A nanobody against an Arcicella heme/steroid binding protein

The starting design is a 124-residue nanobody that meets its target, a heme/steroid binding protein from Arcicella, with all three CDR loops. Nothing here was measured: structures and outcomes alike come from computational prediction. Residues are numbered sequentially along each chain, not by an antibody scheme.

Target: MLKKYSKSQLSLRNGQDRDEIWVAYKGHIYDVTHSRLWRNGKHYEHWAGQDLTDELKDAPHTDKVFEKFVVVGELV

Starting design: QVQLQESGGGLVQAGGSLRLSCTVSGRDIYDIVVGWFRQAAGKGREFVAAMTAELGLAYHTDSVKGRFTISKDSAKNTMYLQMNSLKPEDTAVYYCAHSLDEFYVEKESVYKNWGQGTQVTVSS

The predicted pose of the binder on its target:
Amino acid sequence: MLKKYSKSQLSLRNGQDRDEIWVAYKGHIYDVTHSRLWRNGKHYEHWAGQDLTDELKDAPHTDKVFEKFVVVGELV
Amino acid sequence: QVQLQESGGGLVQAGGSLRLSCTVSGRDIYDIVVGWFRQAAGKGREFVAAMTAELGLAYHTDSVKGRFTISKDSAKNTMYLQMNSLKPEDTAVYYCAHSLDEFYVEKESVYKNWGQGTQVTVSS
């Protein structure tokens, strides 16, 4: 039922190429557009428009962080 | 420049309570992760608790769960660590620190600015 997006489509949602700010984690794409922490397309050293699965693999609470955001689709 | 100052440490008997404060300047506390670490004599610095920025999620290390509570007061730009049911093994210098990383909240290396520390001593 969820829409599917390619890595190229995801990469445009970085707050610069398009106004949306999206991140992917474990196959799901999360809308972080209205988060103050992501407002410039970057959170700390983590970039929007990207699949963050590998760089967040050792973060113990990542699932809880992403539960607070709406899933807009799946990354294919 | 973000600066952090701890207060509220002291000597307390086992089973007692203390509330530590961490006052932040240079940034709105609502926009940063603030964490508490502690260092017992002769040991490395260990994670105690943190509260995330926008989402306000609280994390506690297992040994303090149910005894310590972390909270923020945005009006005073201050983070609190309420420490109840204190044990002698809680004796340490307690540091507050700030991070911008919402994900790696337990990892010391992501914390950028640190307070000077406040001593907590729990006697038997």
């Amino acid at each position: 039922m969820l829409k599917k997006y390619s890595k190229s489509q995801l990469s445009l949602r970085n707050g610069q190429d398009r106004d949306e700010i999206w991140v992917a984690y474990k196959g799901h794409i999360y809308d972080v557009t209205h988060s103050r922490l992501w407002r410039n397309g970057k959170h700390y050293e983590h970039w929007a428009g990207q699949d963050l699965t590998d760089e967040l693999k050792d973060a113990p609470h990542t699932d809880k962080v992403f539960e607070k955001f709406v899933v807009v689709g799946e990354l294919v | 420049q973000v600066q952090l100052q701890e207060s509220g440490g002291g000597l307390v008997q086992a089973g007692g309570s203390l509330r530590l404060s961490c006052t932040v300047s240079g940034r709105d506390i609502y926009d940063i992760v603030v964490g508490w670490f502690r260092q017992a004599a002769g040991k490395g610095r260990e994670f105690v608790a943190a509260m995330t920025a926008e989402l306000g999620l609280a994390y506690h290390t297992d040994s303090v769960k149910g005894r310590f509570t972390i909270s923020k007061d945005s009006a005073k730009n201050t983070m609190y660590l309420q420490m109840n049911s204190l044990k002698p093994e809680d004796t340490a210098v307690y540091y507050c620190a700030h991070s911008l990383d919402e994900f790696y909240v337990e990892k010391e290396s992501v914390y950028k600015n640190w307070g000077q520390g406040t001593q907590v001593t729990v006697s038997s």

CDR1 forms a salt bridge from Asp31 to target Arg36. CDR2 reaches from target Ser35 to the helix bearing Lys64, Val65 and Lys68, while CDR3 lies among target Trp38, His43, Tyr44 and residues 55 to 66. This design is the current lead until another outranks it.

The first design carries Y30T/Y104S. In CDR1, Tyr30 rests against target Arg36; in CDR3, Tyr104 lies on target Leu56 and hydrogen-bonds to the backbone of Glu55, Asp58 and Ala59. It ranks lower, with no reliable placement on the target. Serine probably cannot reach that backbone, though either edit could be responsible.

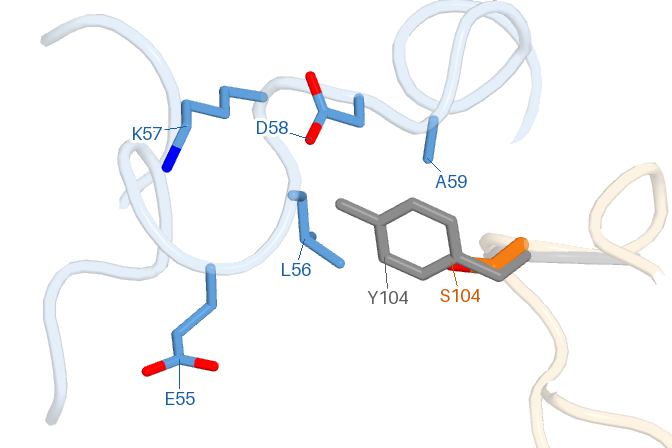
Y104S near target Glu55, Leu56, Asp58 and Ala59, with the old side chain gray, the new one orange and target residues blue. Throughout, dashed lines are the polar contacts of just the one model drawn; only those that persist from model to model count as bonds in the text.

Y30F/E102D removes the hydroxyl from Tyr30, beside target Arg36, and shortens CDR3's Glu102, which touches target Leu37, His43 and Val65. The pair is predicted to bind worse, and its position is uncertain. Aspartate may bring charge too near a partly nonpolar surface, but the edits cannot be separated.

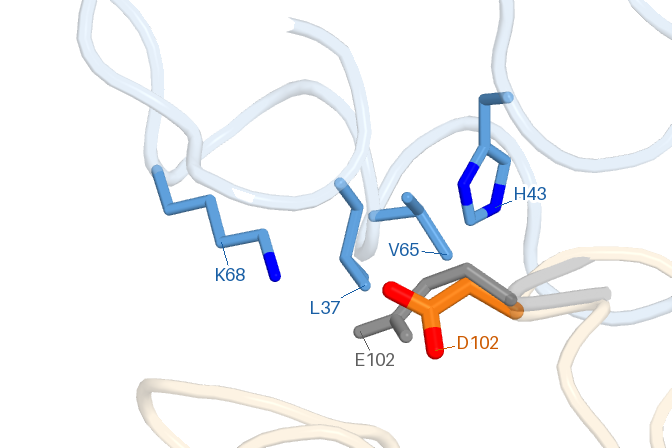
E102D with target Leu37, His43, Val65 and Lys68.

Y59R/F103K introduces two positive charges. CDR2's Tyr59 contacts target His61 and Lys64, while CDR3's Phe103 sits in a pocket of target Trp38, His43, His46, Leu56, Thr62, Val65 and Phe66. The design ranks far lower and has no dependable pose. Burying lysine is probably costly, and arginine may be repelled by target Lys64.

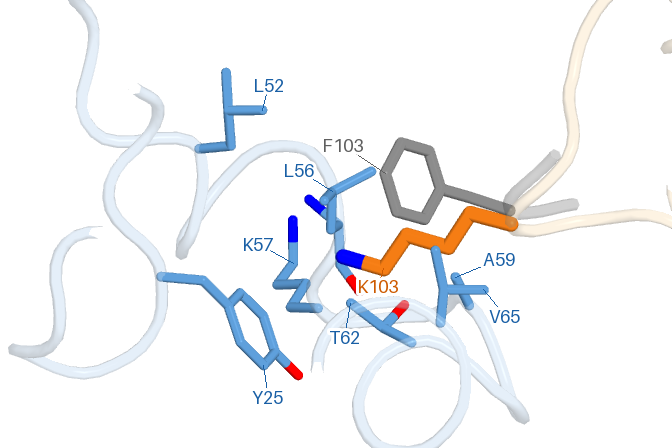
F103K, laid onto the earlier design's pose, near target Leu56, Thr62 and Val65.

F103L/V110L puts leucine in place of the pocket phenylalanine and of CDR3's Val110, which only grazes target Tyr44. Predicted binding is worse, and the arrangement unresolved. Leucine is nonpolar but may fill the pocket less well than a flat ring; V110L could also contribute.

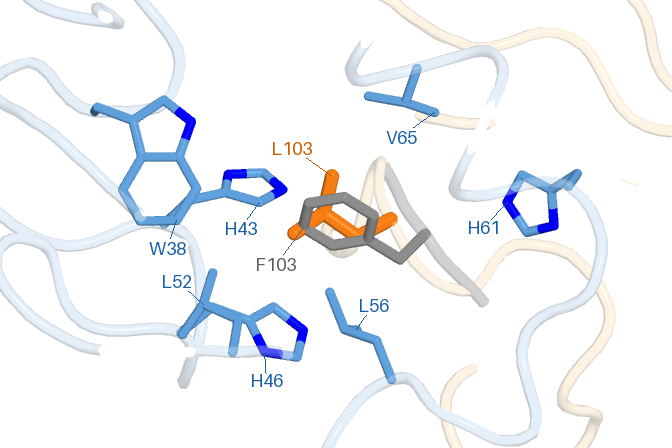
F103L among target Trp38, His43, His46, Leu56 and Val65.

F103A, made alone, trims the ring in that pocket to a methyl group. This design ranks far lower and cannot be placed with confidence. With no other edit involved, the loss belongs to position 103, probably because the pocket is left empty.

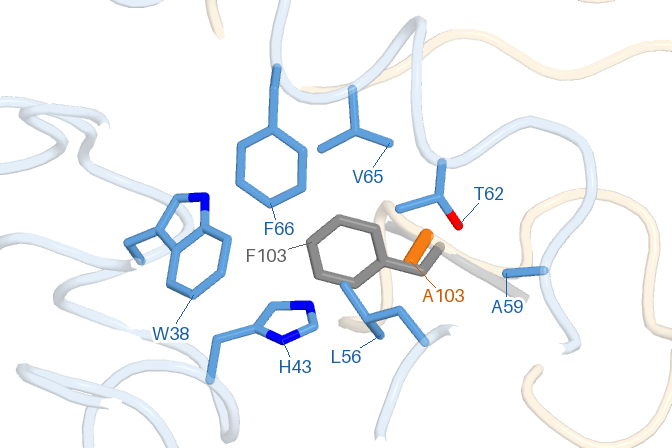
F103A with target Trp38, Leu56, Val65 and Phe66.

Y30Q/F103D replaces the ring beside target Arg36 with an amide and the pocket ring with an acid. It is predicted to bind far worse, without a trustworthy pose. A short, charged group presumably suits the pocket poorly, while the effect of Gln30 is unknown.

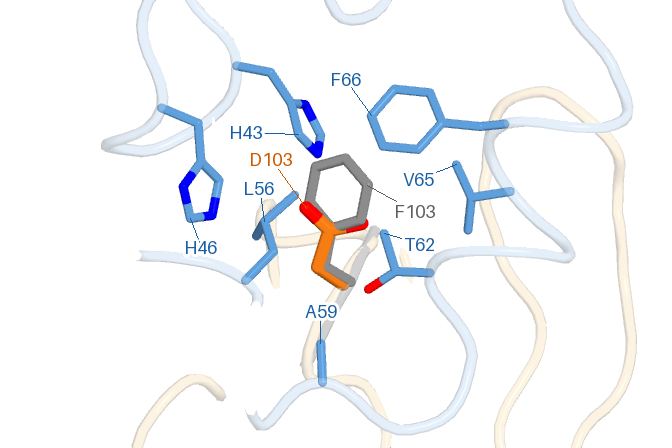
F103D, laid onto the earlier design's pose, near target His43, His46, Leu56 and Phe66.

D28E/E106Y alters CDR1's Asp28, which has no lasting target contact, and CDR3's Glu106, which hydrogen-bonds to target His61. The design ranks far higher and becomes the current lead. Tyr106 gives up that bond, but lies against target Pro60 and hydrogen-bonds to the backbone of Asp58. Binder Tyr59 also gains Pro60, while Ala53 and Glu54 lose some contacts around target residues 35 to 37. Aromatic rings pair well with proline, so Tyr106 is the likelier cause, although Glu28, still out of contact, may contribute.

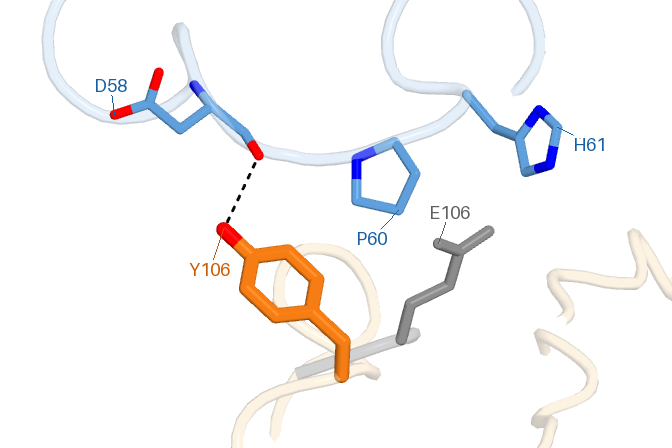
E106Y beside target Asp58, Pro60 and His61.

Y30T now comes alone, in a lead whose Tyr30 no longer touches the target consistently. It is predicted to bind better and is carried forward. Thr30 makes no stable contact either, and the only addition is binder Asp101 settling against target His46. The contacts do not explain the gain.

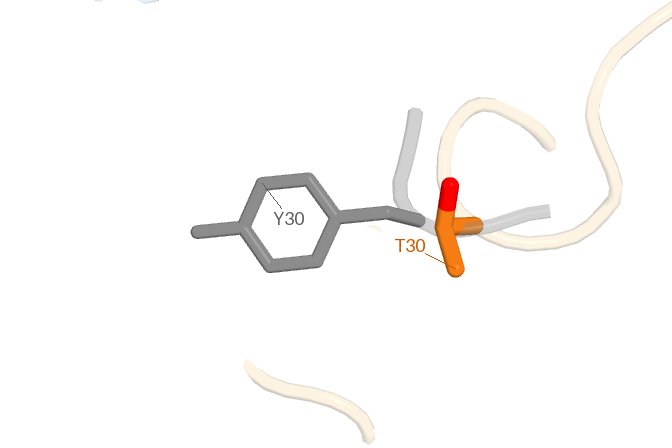
Y30T, with no target residue close enough to be drawn.

Y106N exchanges the tyrosine that meets target Pro60 and Asp58 for a small amide. The design falls far lower in rank. Asn106 still touches Pro60, but the bond to Asp58 disappears, suggesting that the length and broad face of tyrosine matter here.

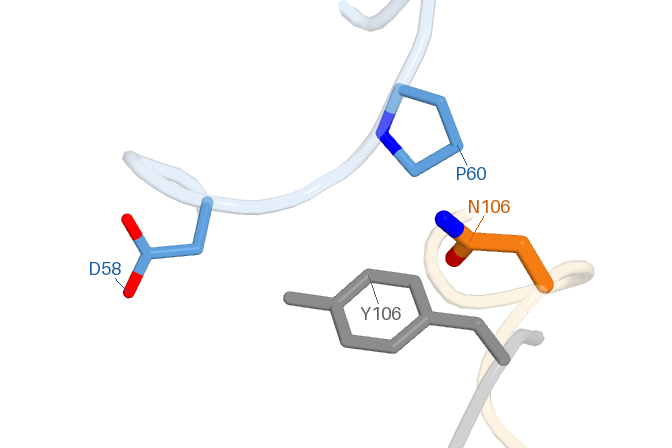
Y106N beside target Asp58 and Pro60.

F103Q/Y104M replaces both the pocket ring and the tyrosine bonded to the backbone of target Glu55 and Asp58. Predicted binding is far worse, with no clear pose. Glutamine is polar for this pocket and methionine lacks a hydroxyl, so both may cost something.

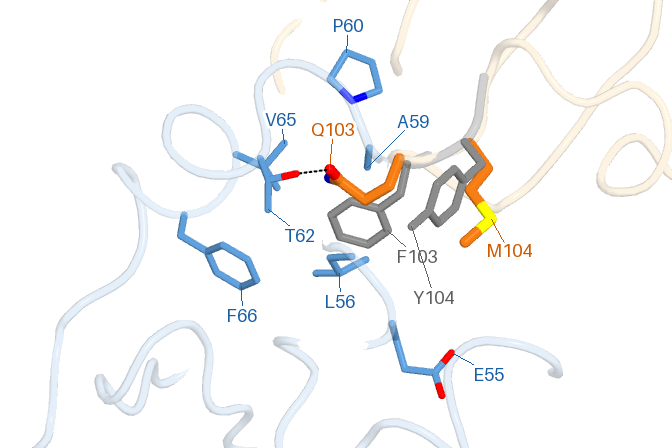
F103Q/Y104M near target Glu55, Leu56, Val65 and Phe66.

E28D/Y106E restores two starting residues, replacing the noncontacting Glu28 and the tyrosine on target Pro60 and Asp58. It ranks far lower. Glu106 touches Pro60 and regains the hydrogen bond to His61, but loses Asp58. Together with Y106N, this suggests that a small or charged polar group cannot stand in for the tyrosine.

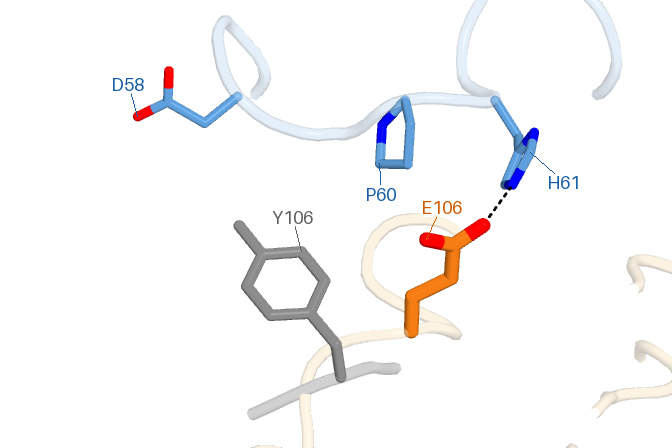
Y106E with target Asp58, Pro60 and His61.

F103W/Y106L enlarges the ring in the pocket and puts leucine where tyrosine meets target Pro60 and Asp58. The design is predicted to bind far worse, and its placement is unreliable. Tryptophan may be too bulky, but losing Tyr106 could be enough by itself.

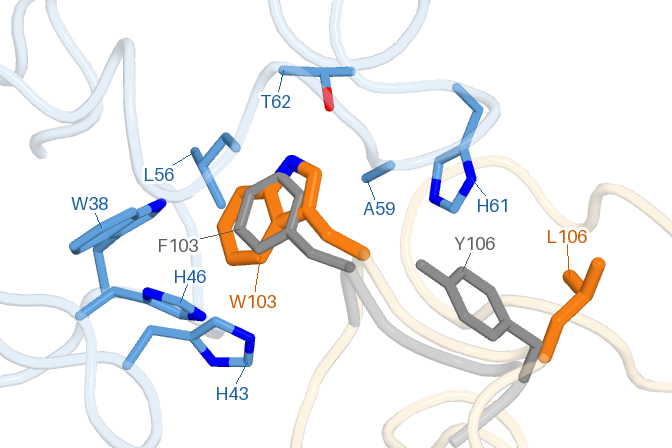
F103W/Y106L, with target Trp38, His43, His46 and Leu56 drawn.

L55V shortens a CDR2 leucine that leans on target Lys64 and Lys68. It ranks lower. Val55 keeps only Lys68, so leucine's extra reach along the lysine chains probably helps.

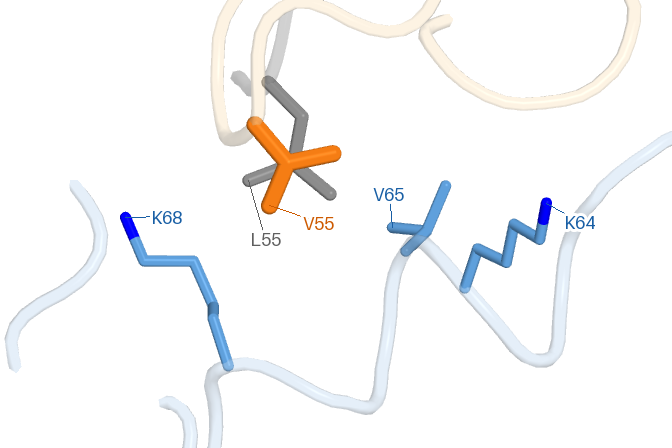
L55V beside target Lys64, Val65 and Lys68.

E102I removes the charge from a residue that touches target Leu37 and His43, with a backbone hydrogen bond to the latter. Predicted binding is worse. Ile102 keeps these contacts and adds Val65, but binder Leu57, Tyr59 and Asp101 lose contacts with target His61, Pro60 and His46, respectively. Branching near the backbone may shift the fit; nonpolar character alone is not enough.

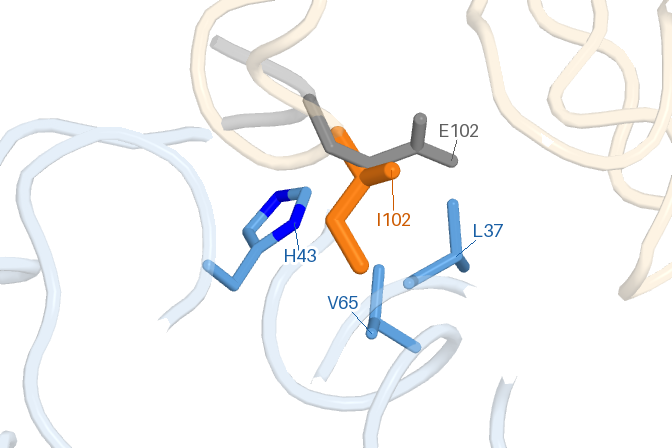
E102I with target Leu37, His43 and Val65.

L57Y/Y104W enlarges CDR2's Leu57, which contacts target His61 and Lys64, and the tyrosine bonded to target Glu55 and Asp58. The design ranks far lower and finds no convincing pose. Either ring could crowd the interface, and tryptophan lacks the hydroxyl that probably makes those bonds.

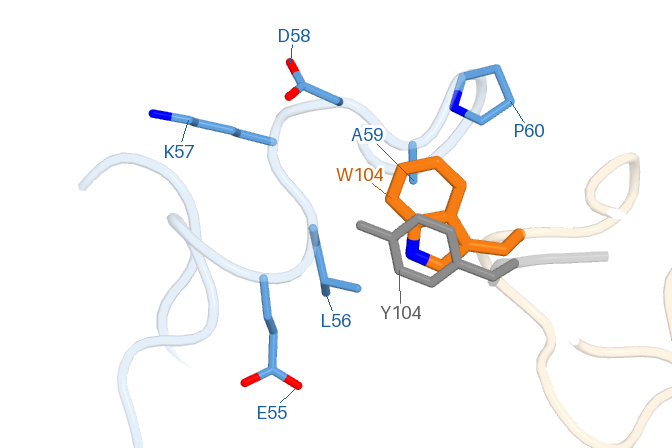
Y104W beside target residues Glu55 to Pro60.

L57I/E102M reshapes the leucine on target His61 and Lys64 and replaces the glutamate on Leu37 and His43. It is predicted to bind far better and becomes the current lead. Ile57 shifts to target Val65 and Lys68. Met102 keeps the old contacts, reaches target Trp38 and adds a backbone hydrogen bond to His61, while binder Leu55 regains target Phe69. Flexible, unbranched methionine may fit where isoleucine fits poorly, but neither edit is tested alone.

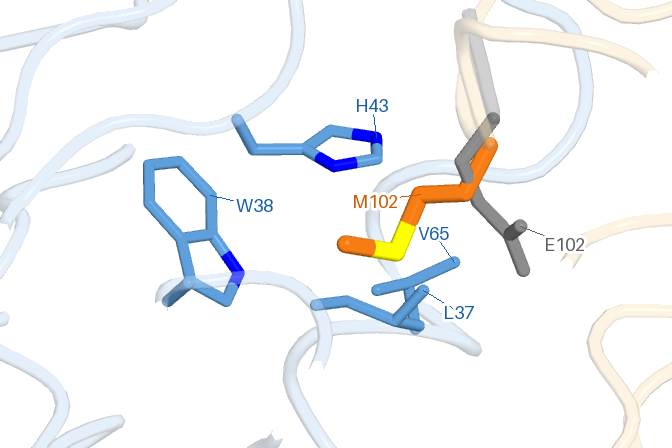
E102M among target Leu37, Trp38, His43 and Val65.

This design is the best overall. It carries D28E/Y30T/L57I/E102M/E106Y, ranks far higher than the start and has a confidently predicted interface.

Final design: QVQLQESGGGLVQAGGSLRLSCTVSGREITDIVVGWFRQAAGKGREFVAAMTAELGIAYHTDSVKGRFTISKDSAKNTMYLQMNSLKPEDTAVYYCAHSLDMFYVYKESVYKNWGQGTQVTVSS

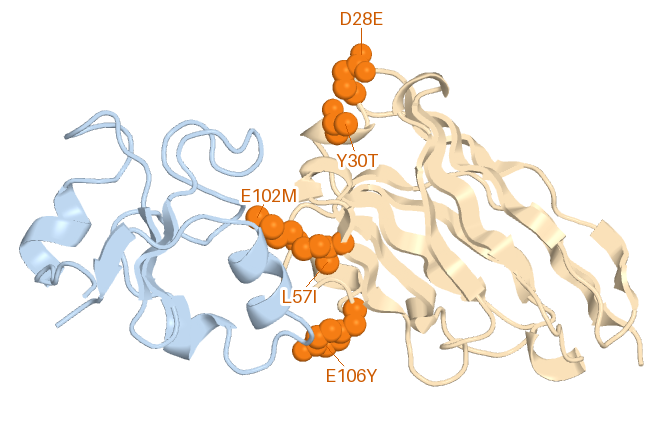
The final complex, with the target pale blue, the binder pale orange and side chains that differ from the start as orange spheres.

The predictions favor a binder built around CDR3. Position 103 wants phenylalanine in the pocket formed by target Trp38, His43, Leu56, Val65 and Phe66; every design with a smaller, polar, charged or larger residue there ranks lower, though only alanine is tested alone. Tyrosine is favored at 106, against target Pro60 and Asp58, and apparently at 104, where it bonds to the target backbone but is only ever replaced alongside another edit.

Around this core, the predictions favor methionine at 102 together with isoleucine at 57, leucine at 55 along the target helix, and threonine at 30 for reasons the contacts leave open. The salt bridge from Asp31 to target Arg36 and the polar contacts of binder Glu54 and Asp101 are present in the final design but untested. The changes to avoid are emptying or charging the pocket, shortening residues 55 or 106, and placing isoleucine at 102.